A methionine sits on a short helix beside a glutamate, one turn from a pair of tyrosines. It marks the site studied here, on an MpsC domain-containing protein of the Na+-translocating membrane potential-generating system from a Tissierellia bacterium. The binder is a helical miniprotein of 94 residues. All structures here are predicted, and every verdict on binding is computed from them rather than measured.

Target sequence: MKRREREKYKARKIIDELTGYLLRNNIKKLSIYLEIEEDRINISLWGQLTCTIPDLEDVIKLMNAKRVPEMEEYYEHLLGSGINANDMNLLGAMVDEASYELKEDRLEVRVTRFI

Starting binder: SSPAFQAVKAEVQQEMREEVDGVVAHMPPKYDERLAEFKKEMLEEIENADYSELEEVVEKEADPNSEAVQQEKRRTRLRLGVVRRKMLYKVVTQ

Computed backbone of the complex, before any changes:
Amino acid sequence: MKRREREKYKARKIIDELTGYLLRNNIKKLSIYLEIEEDRINISLWGQLTCTIPDLEDVIKLMNAKRVPEMEEYYEHLLGSGINANDMNLLGAMVDEASYELKEDRLEVRVTRFI
Amino acid sequence: SSPAFQAVKAEVQQEMREEVDGVVAHMPPKYDERLAEFKKEMLEEIENADYSELEEVVEKEADPNSEAVQQEKRRTRLRLGVVRRKMLYKVVTQ
């Protein structure tokens, strides 16, 4: 698989994992922004919370941990096997930086993957 | 500490140990020596981590399957996952 197509696949997987996470936490009116540049993928998601997301800070910390490409391959393999990992290890393995902003009930999550 | 907490803690610890085994099994063979050290260190971290927040939630809740307990288990696993990532980064960059 060529590098460009591989990175587009990664962008879709990141969006799938982030939307799944936010939807499990009952976010409303979810909006998604995807920008694939030559040297990075930028993804922003925003919407309206109906309740607090207690583990959000921990998920952000995991996504900010240094990427280990071998772990990315490992977690992608687990996903293909149908194992339900209601954990965020794949997100942490695919992204380099993450942040969020919460004002009242409005949440924005921004992530970056360097290519 | 209560038997309920000890059971929940043991479950989290076992899940984390199984994840360590899976990681070691899938890493390229060129890292085998460093992975032996990683496994030892990570098993020690799983044993010696701070479970006090998990304990507080389990002691407060009557049901170990409550949403509050499940949420704190997830937070505990996420915190250990960050430690694991840091240790694995050293394996691949040494």

The starting binder meets the target with its first helix, the loop that follows, and its fourth helix. It serves as the current lead until a variant scores above it.

## Trial 1: R84Y

R84Y, in the binder's fourth helix, is predicted to be harmful. The arginine hydrogen-bonds to target Y75 and N89. Tyrosine keeps the Y75 bond and leans on the central methionine, M71, but loses N89. Binder E19 picks up bonds to Y75 and N89, while binder V23 leaves M71. Arginine's long, branched polar tip seems to suit this spot better than a ring.

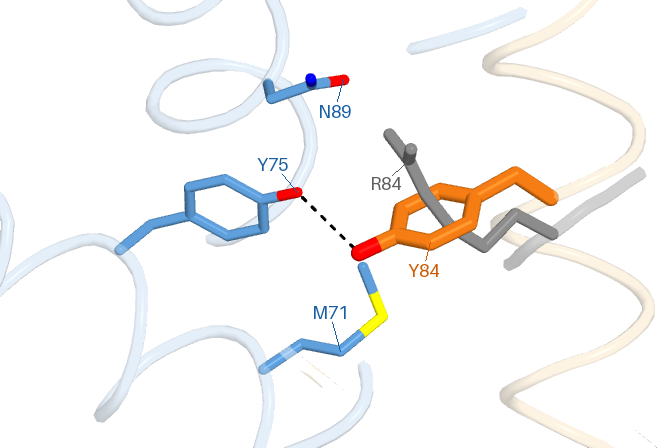
R84Y with target M71, Y75 and N89, showing the old side chain in gray, the new one in orange and target residues in blue. Each close-up shows one of several predicted models, with close polar atoms joined by dashes; only those that persist from model to model count as bonds in the text.

## Trial 2: R79T

R79T, also in the fourth helix, scores below the current lead. Both side chains only graze target D58, so direct contacts explain little. Losing a positive charge near the aspartate may matter.

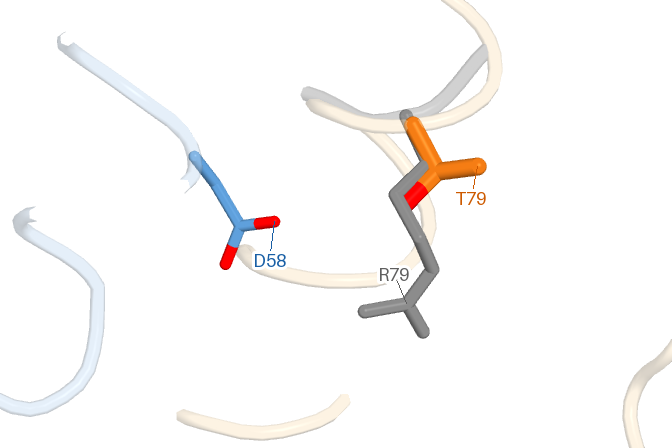
R79T with target D58.

## Trial 3: R79L

With R79L, predicted affinity is much lower. Leucine makes fuller contact with target D58 than arginine does, but a hydrocarbon offers a carboxylate neither charge nor hydrogen bonds. Closer contact probably counts for little when the chemistry is mismatched.

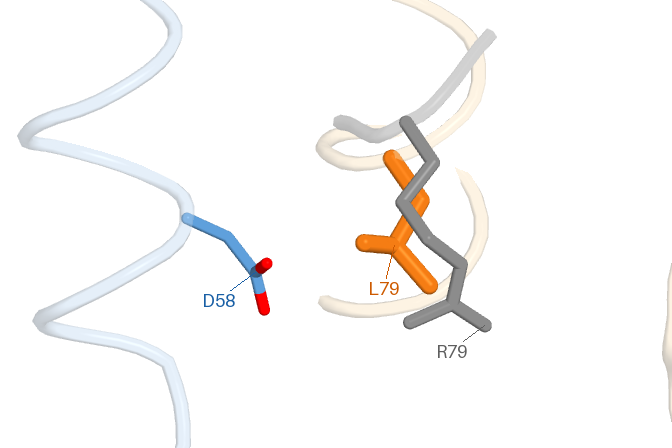
R79L with target D58.

## Trial 4: R85F

R85F is predicted to impair binding. This fourth-helix arginine lies along target A65, K66 and V68 and hydrogen-bonds to the G92 backbone. Phenylalanine instead settles among target L62, M71, N89, G92 and A93. Elsewhere, the binder's R75 loses its salt bridge to target D58, and its R74 approaches the like-charged target R24. Accommodating the ring appears to shift the binder unfavorably.

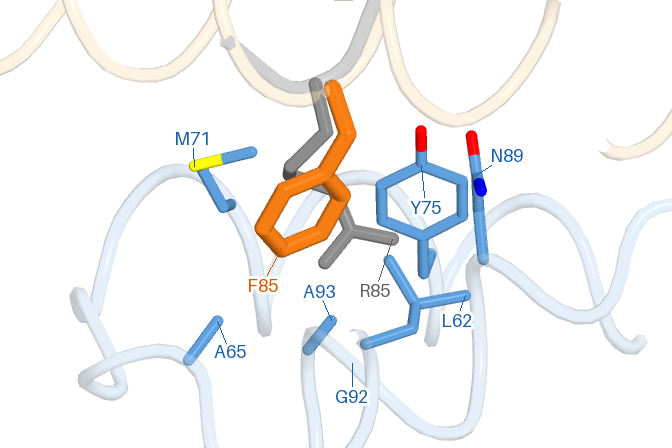
R85F, with the old binder laid onto the new pose, beside target L62, A65, M71, Y75, N89, G92 and A93.

## Trial 5: Q71K and Y89F

Together, Q71K and Y89F score far below the current lead. At one end of the fourth helix, binder Q71 rests against target P54, whereas lysine finds no lasting partner. At the other, phenylalanine keeps the tyrosine's contacts with target K66 and V68. The visible loss is at position 71, but the missing hydroxyl could also contribute.

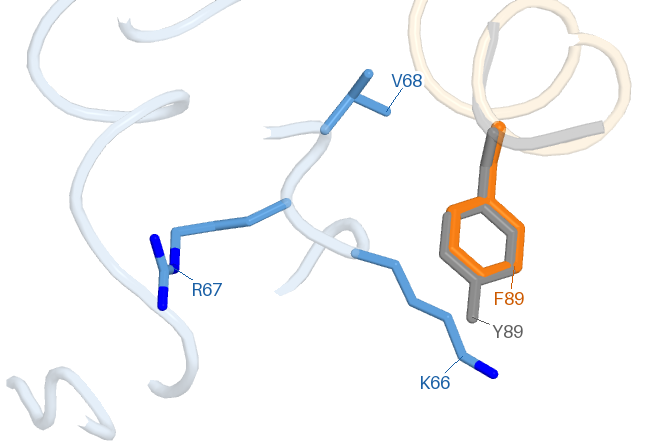
Y89F with target K66, R67 and V68.

## Trial 6: R85Q

The R85Q variant is predicted to bind better and becomes the current lead. Glutamine keeps the contact with target A65, gives up V68, and exchanges the hydrogen bond to the G92 backbone for one to the K66 backbone. A shorter, neutral amide may sit more comfortably than arginine beside a loop carrying the positive K66 and R67.

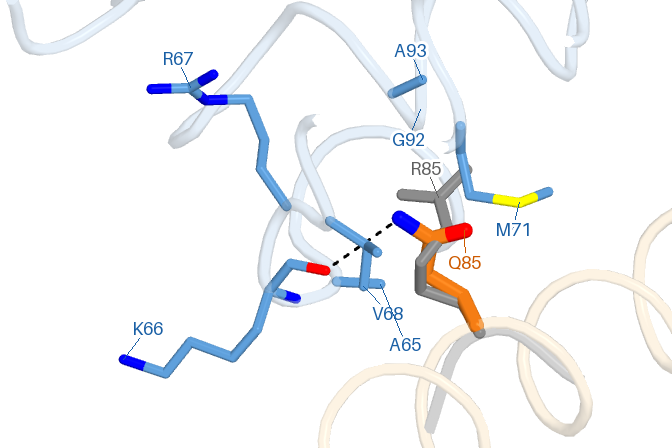
R85Q with target A65, K66, R67, V68, M71, G92 and A93.

## Trial 7: P28D and R74I

Combining P28D with R74I is predicted to be very harmful. In the binder's loop, proline lies against target E70; aspartate loses that contact and shares the glutamate's charge. In the fourth helix, R74 forms a salt bridge with target D55 in the current lead, which isoleucine cannot replace. Either mutation could account for the decline.

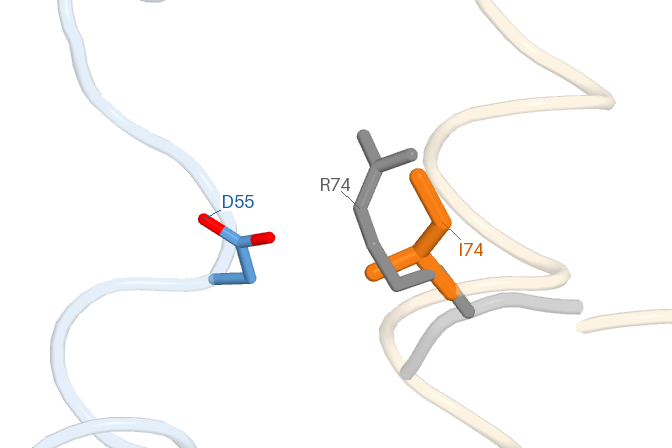
R74I with target D55.

## Trial 8: L78F

Predicted affinity is far lower with L78F. This fourth-helix leucine nestles among target D55, D58, V59 and M88. With phenylalanine, the complex cannot be modelled reliably, so its contacts are unknown. The niche is plausibly too tight for a broad, rigid ring.

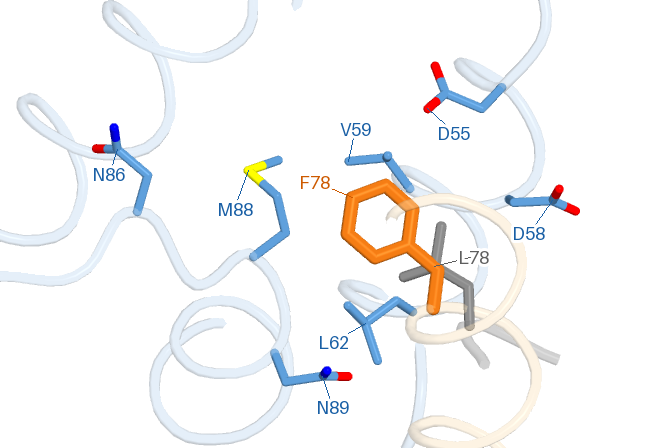
L78F with target D55, D58, V59, L62, N86, M88 and N89.

## Trial 9: G22W

G22W, in the first helix, scores far below the current lead. Glycine just brushes target Y74, and the tryptophan variant yields no trustworthy binding arrangement. Having no side chain may be what lets this helix approach the tyrosine.

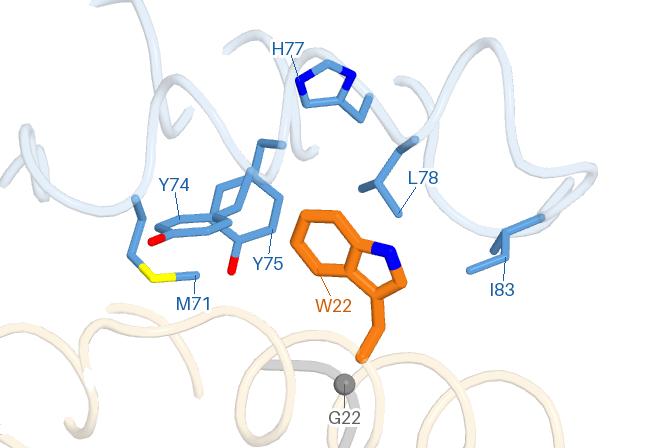
G22W with target M71, Y74, Y75, H77, L78 and I83.

## Trial 10: E19D and L88I

E19D and L88I together are predicted to improve binding, and both are carried forward. In the first helix, glutamate only skims target Y74, N86 and N89, while the shorter aspartate hydrogen-bonds to Y75. In the fourth, isoleucine preserves leucine's contact with target M71. The binder's H26 also reaches target E73, its R84 touches M71, and its R79 forms a salt bridge with D58. The fit seems broadly snugger, though neither mutation can be credited alone.

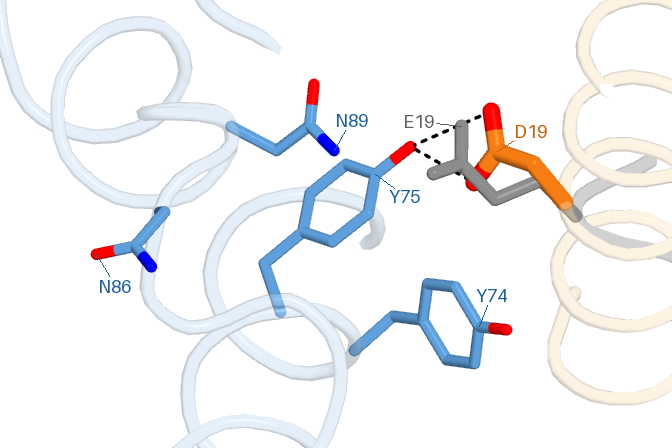
E19D with target Y74, Y75, N86 and N89.

## Trial 11: V23N

V23N is predicted to impair binding severely. The first-helix valine fits against target M71 and Y74, and with asparagine the binder's placement becomes uncertain. An amide pressed onto this largely nonpolar surface would probably shed water without finding replacement hydrogen bonds.

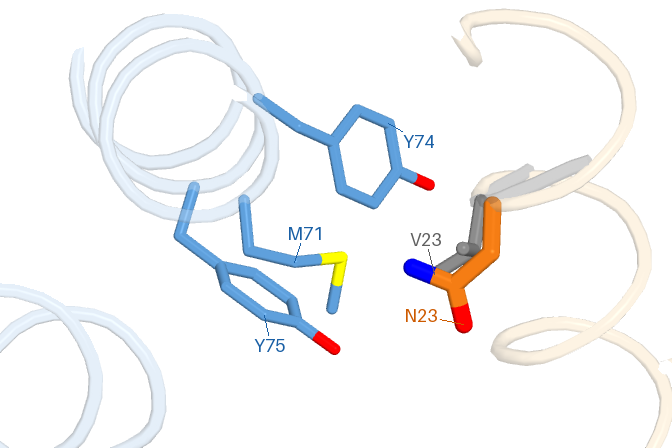
V23N, with the variant laid onto the earlier design's pose, beside target M71, Y74 and Y75.

## Trial 12: R77I

R77I is predicted to be helpful and joins the current lead. This fourth-helix arginine pairs with target D87 in the starting design, but by now has no persistent partner. Isoleucine makes only glancing contact with target N86, which hardly explains the gain. Removing an unpaired charge from an arginine-rich helix is one possible reason.

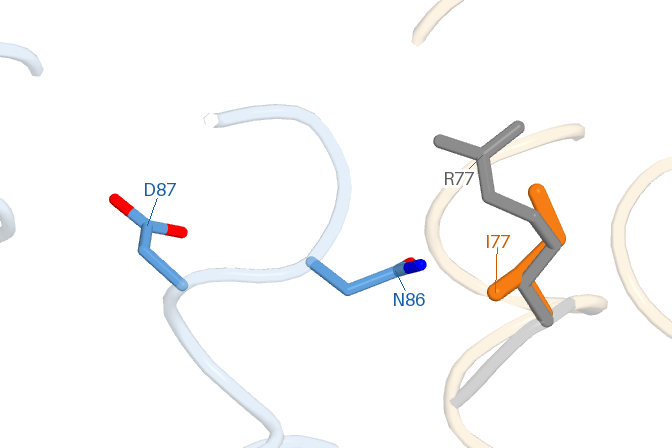
R77I with target N86 and D87.

## Trial 13: R79F

The R79F variant is predicted to bind much worse. Arginine now has a salt bridge with target D58, whereas phenylalanine holds no stable contact, and binder Q71 also slips off target D55. As with threonine and leucine, the likely cost is the positive charge facing this acidic patch.

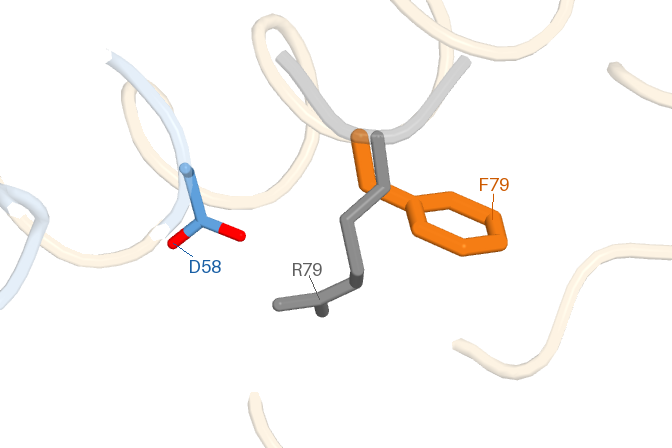
R79F with target D58.

## Trial 14: Q85F

Q85F scores far below the current lead. Glutamine at this stage rests only on target A65. Phenylalanine adds L62, M71, Y75, N89, G92 and A93, but binder Q71 loses contact with target D55 and binder R84 no longer lies against target Y75. Again the ring seems to gain its place at the expense of other contacts.

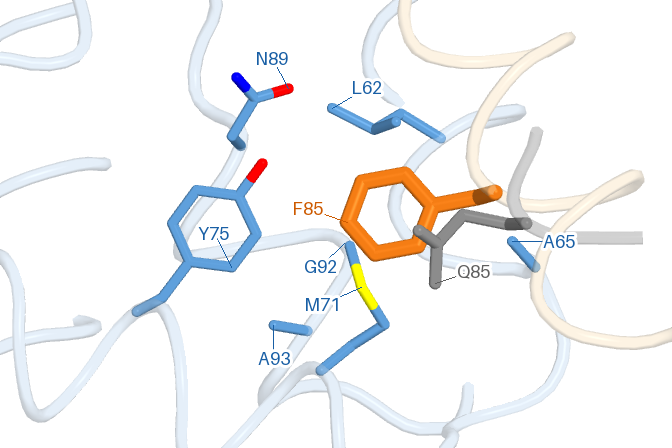
Q85F with target L62, A65, M71, Y75, N89, G92 and A93.

## Trial 15: Q85M

Predicted affinity is also lower with Q85M. Methionine keeps target A65 and adds M71, so no lost contact explains the result. Like phenylalanine, it lacks an amide to offer the nearby target backbone, suggesting that polarity matters here as well as size.

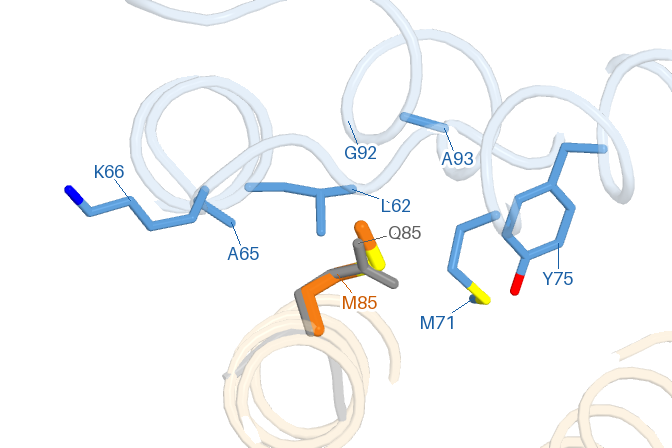
Q85M with target L62, A65, K66, M71, Y75, G92 and A93.

## Trial 16: M27P

M27P, in the loop after the first helix, is predicted to be strongly harmful. Methionine lies against target E70, while proline only grazes Y74. Binder V23 moves from target M71 and Y74 to Y75, and binder D19 loses its bond to Y75. New contacts from binder H26 and L35 do not compensate. Proline's constrained backbone probably pulls the first helix out of register.

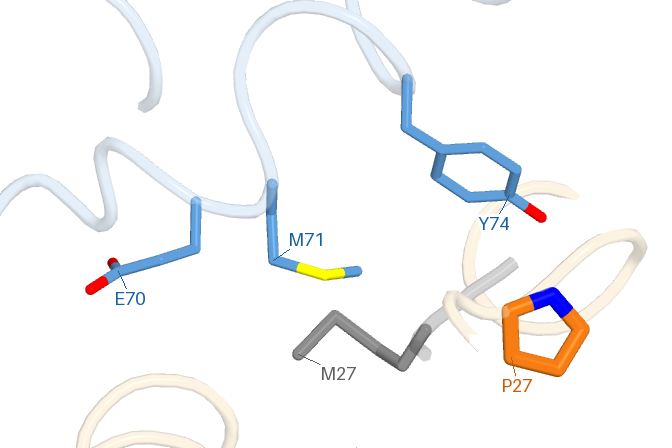
M27P with target E70, M71 and Y74.

## Trial 17: G22F

With G22F, the binder is predicted to bind far worse. Glycine's light touch on target Y74 gives way to a complex too uncertain to interpret. Together with the tryptophan result, this suggests there is no room for an aromatic ring, although small side chains remain untested.

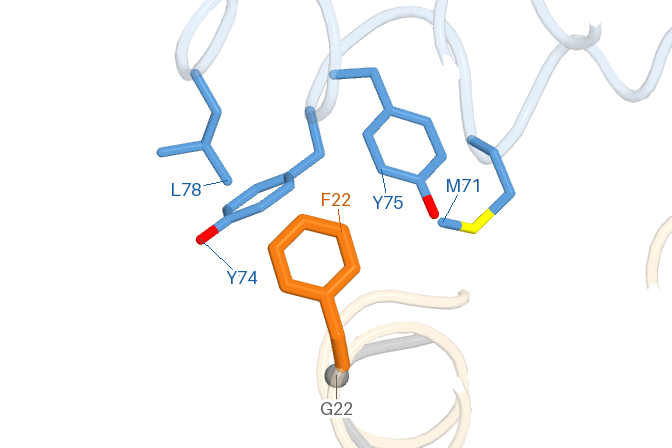
G22F with target M71, Y74, Y75 and L78.

## The final design

The best design is the one from trial 12, carrying E19D, R77I, R85Q and L88I. It scores far above the starting binder, and its interface is predicted with confidence.

Final binder: SSPAFQAVKAEVQQEMREDVDGVVAHMPPKYDERLAEFKKEMLEEIENADYSELEEVVEKEADPNSEAVQQEKRRTILRLGVVRQKMIYKVVTQ

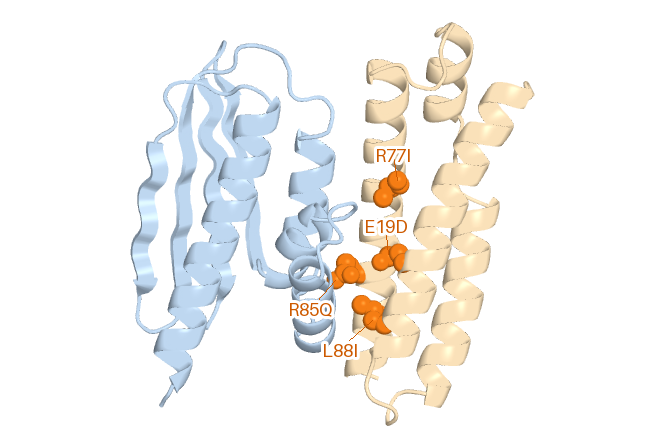
The final complex, with the target in pale blue, the binder in pale orange and side chains that differ from the start as orange spheres.

## What this target wants

Around target M71 and Y74, the predictions favor compact nonpolar side chains, valine at binder position 23 and isoleucine at 88, with glycine at 22 leaving clearance. Target Y75 takes hydrogen bonds from binder D19 and R84, and the arginine also reaches N89. The binder's loop holds target E70 through M27, P28 and Y31.

At the acidic patch of target D55 and D58, the models favor positive charge, with binder R75 and R79 forming salt bridges to D58 and Q71 hydrogen-bonding to D55. Leucine suits the adjoining niche at binder position 78, while position 77 does better with isoleucine than with an unpaired arginine. Along the target stretch from K61 to V68, the binder's V82, Y89 and V92 supply nonpolar contact, and neutral, polar glutamine is the best residue tried at 85.

The predictions argue against aromatic rings at binder positions 22, 78, 84 and 85, asparagine at 23, proline at 27, and removing the charge at 79. On this surface, a side chain that touches more of the target often scores below one whose size and polarity match its neighbors.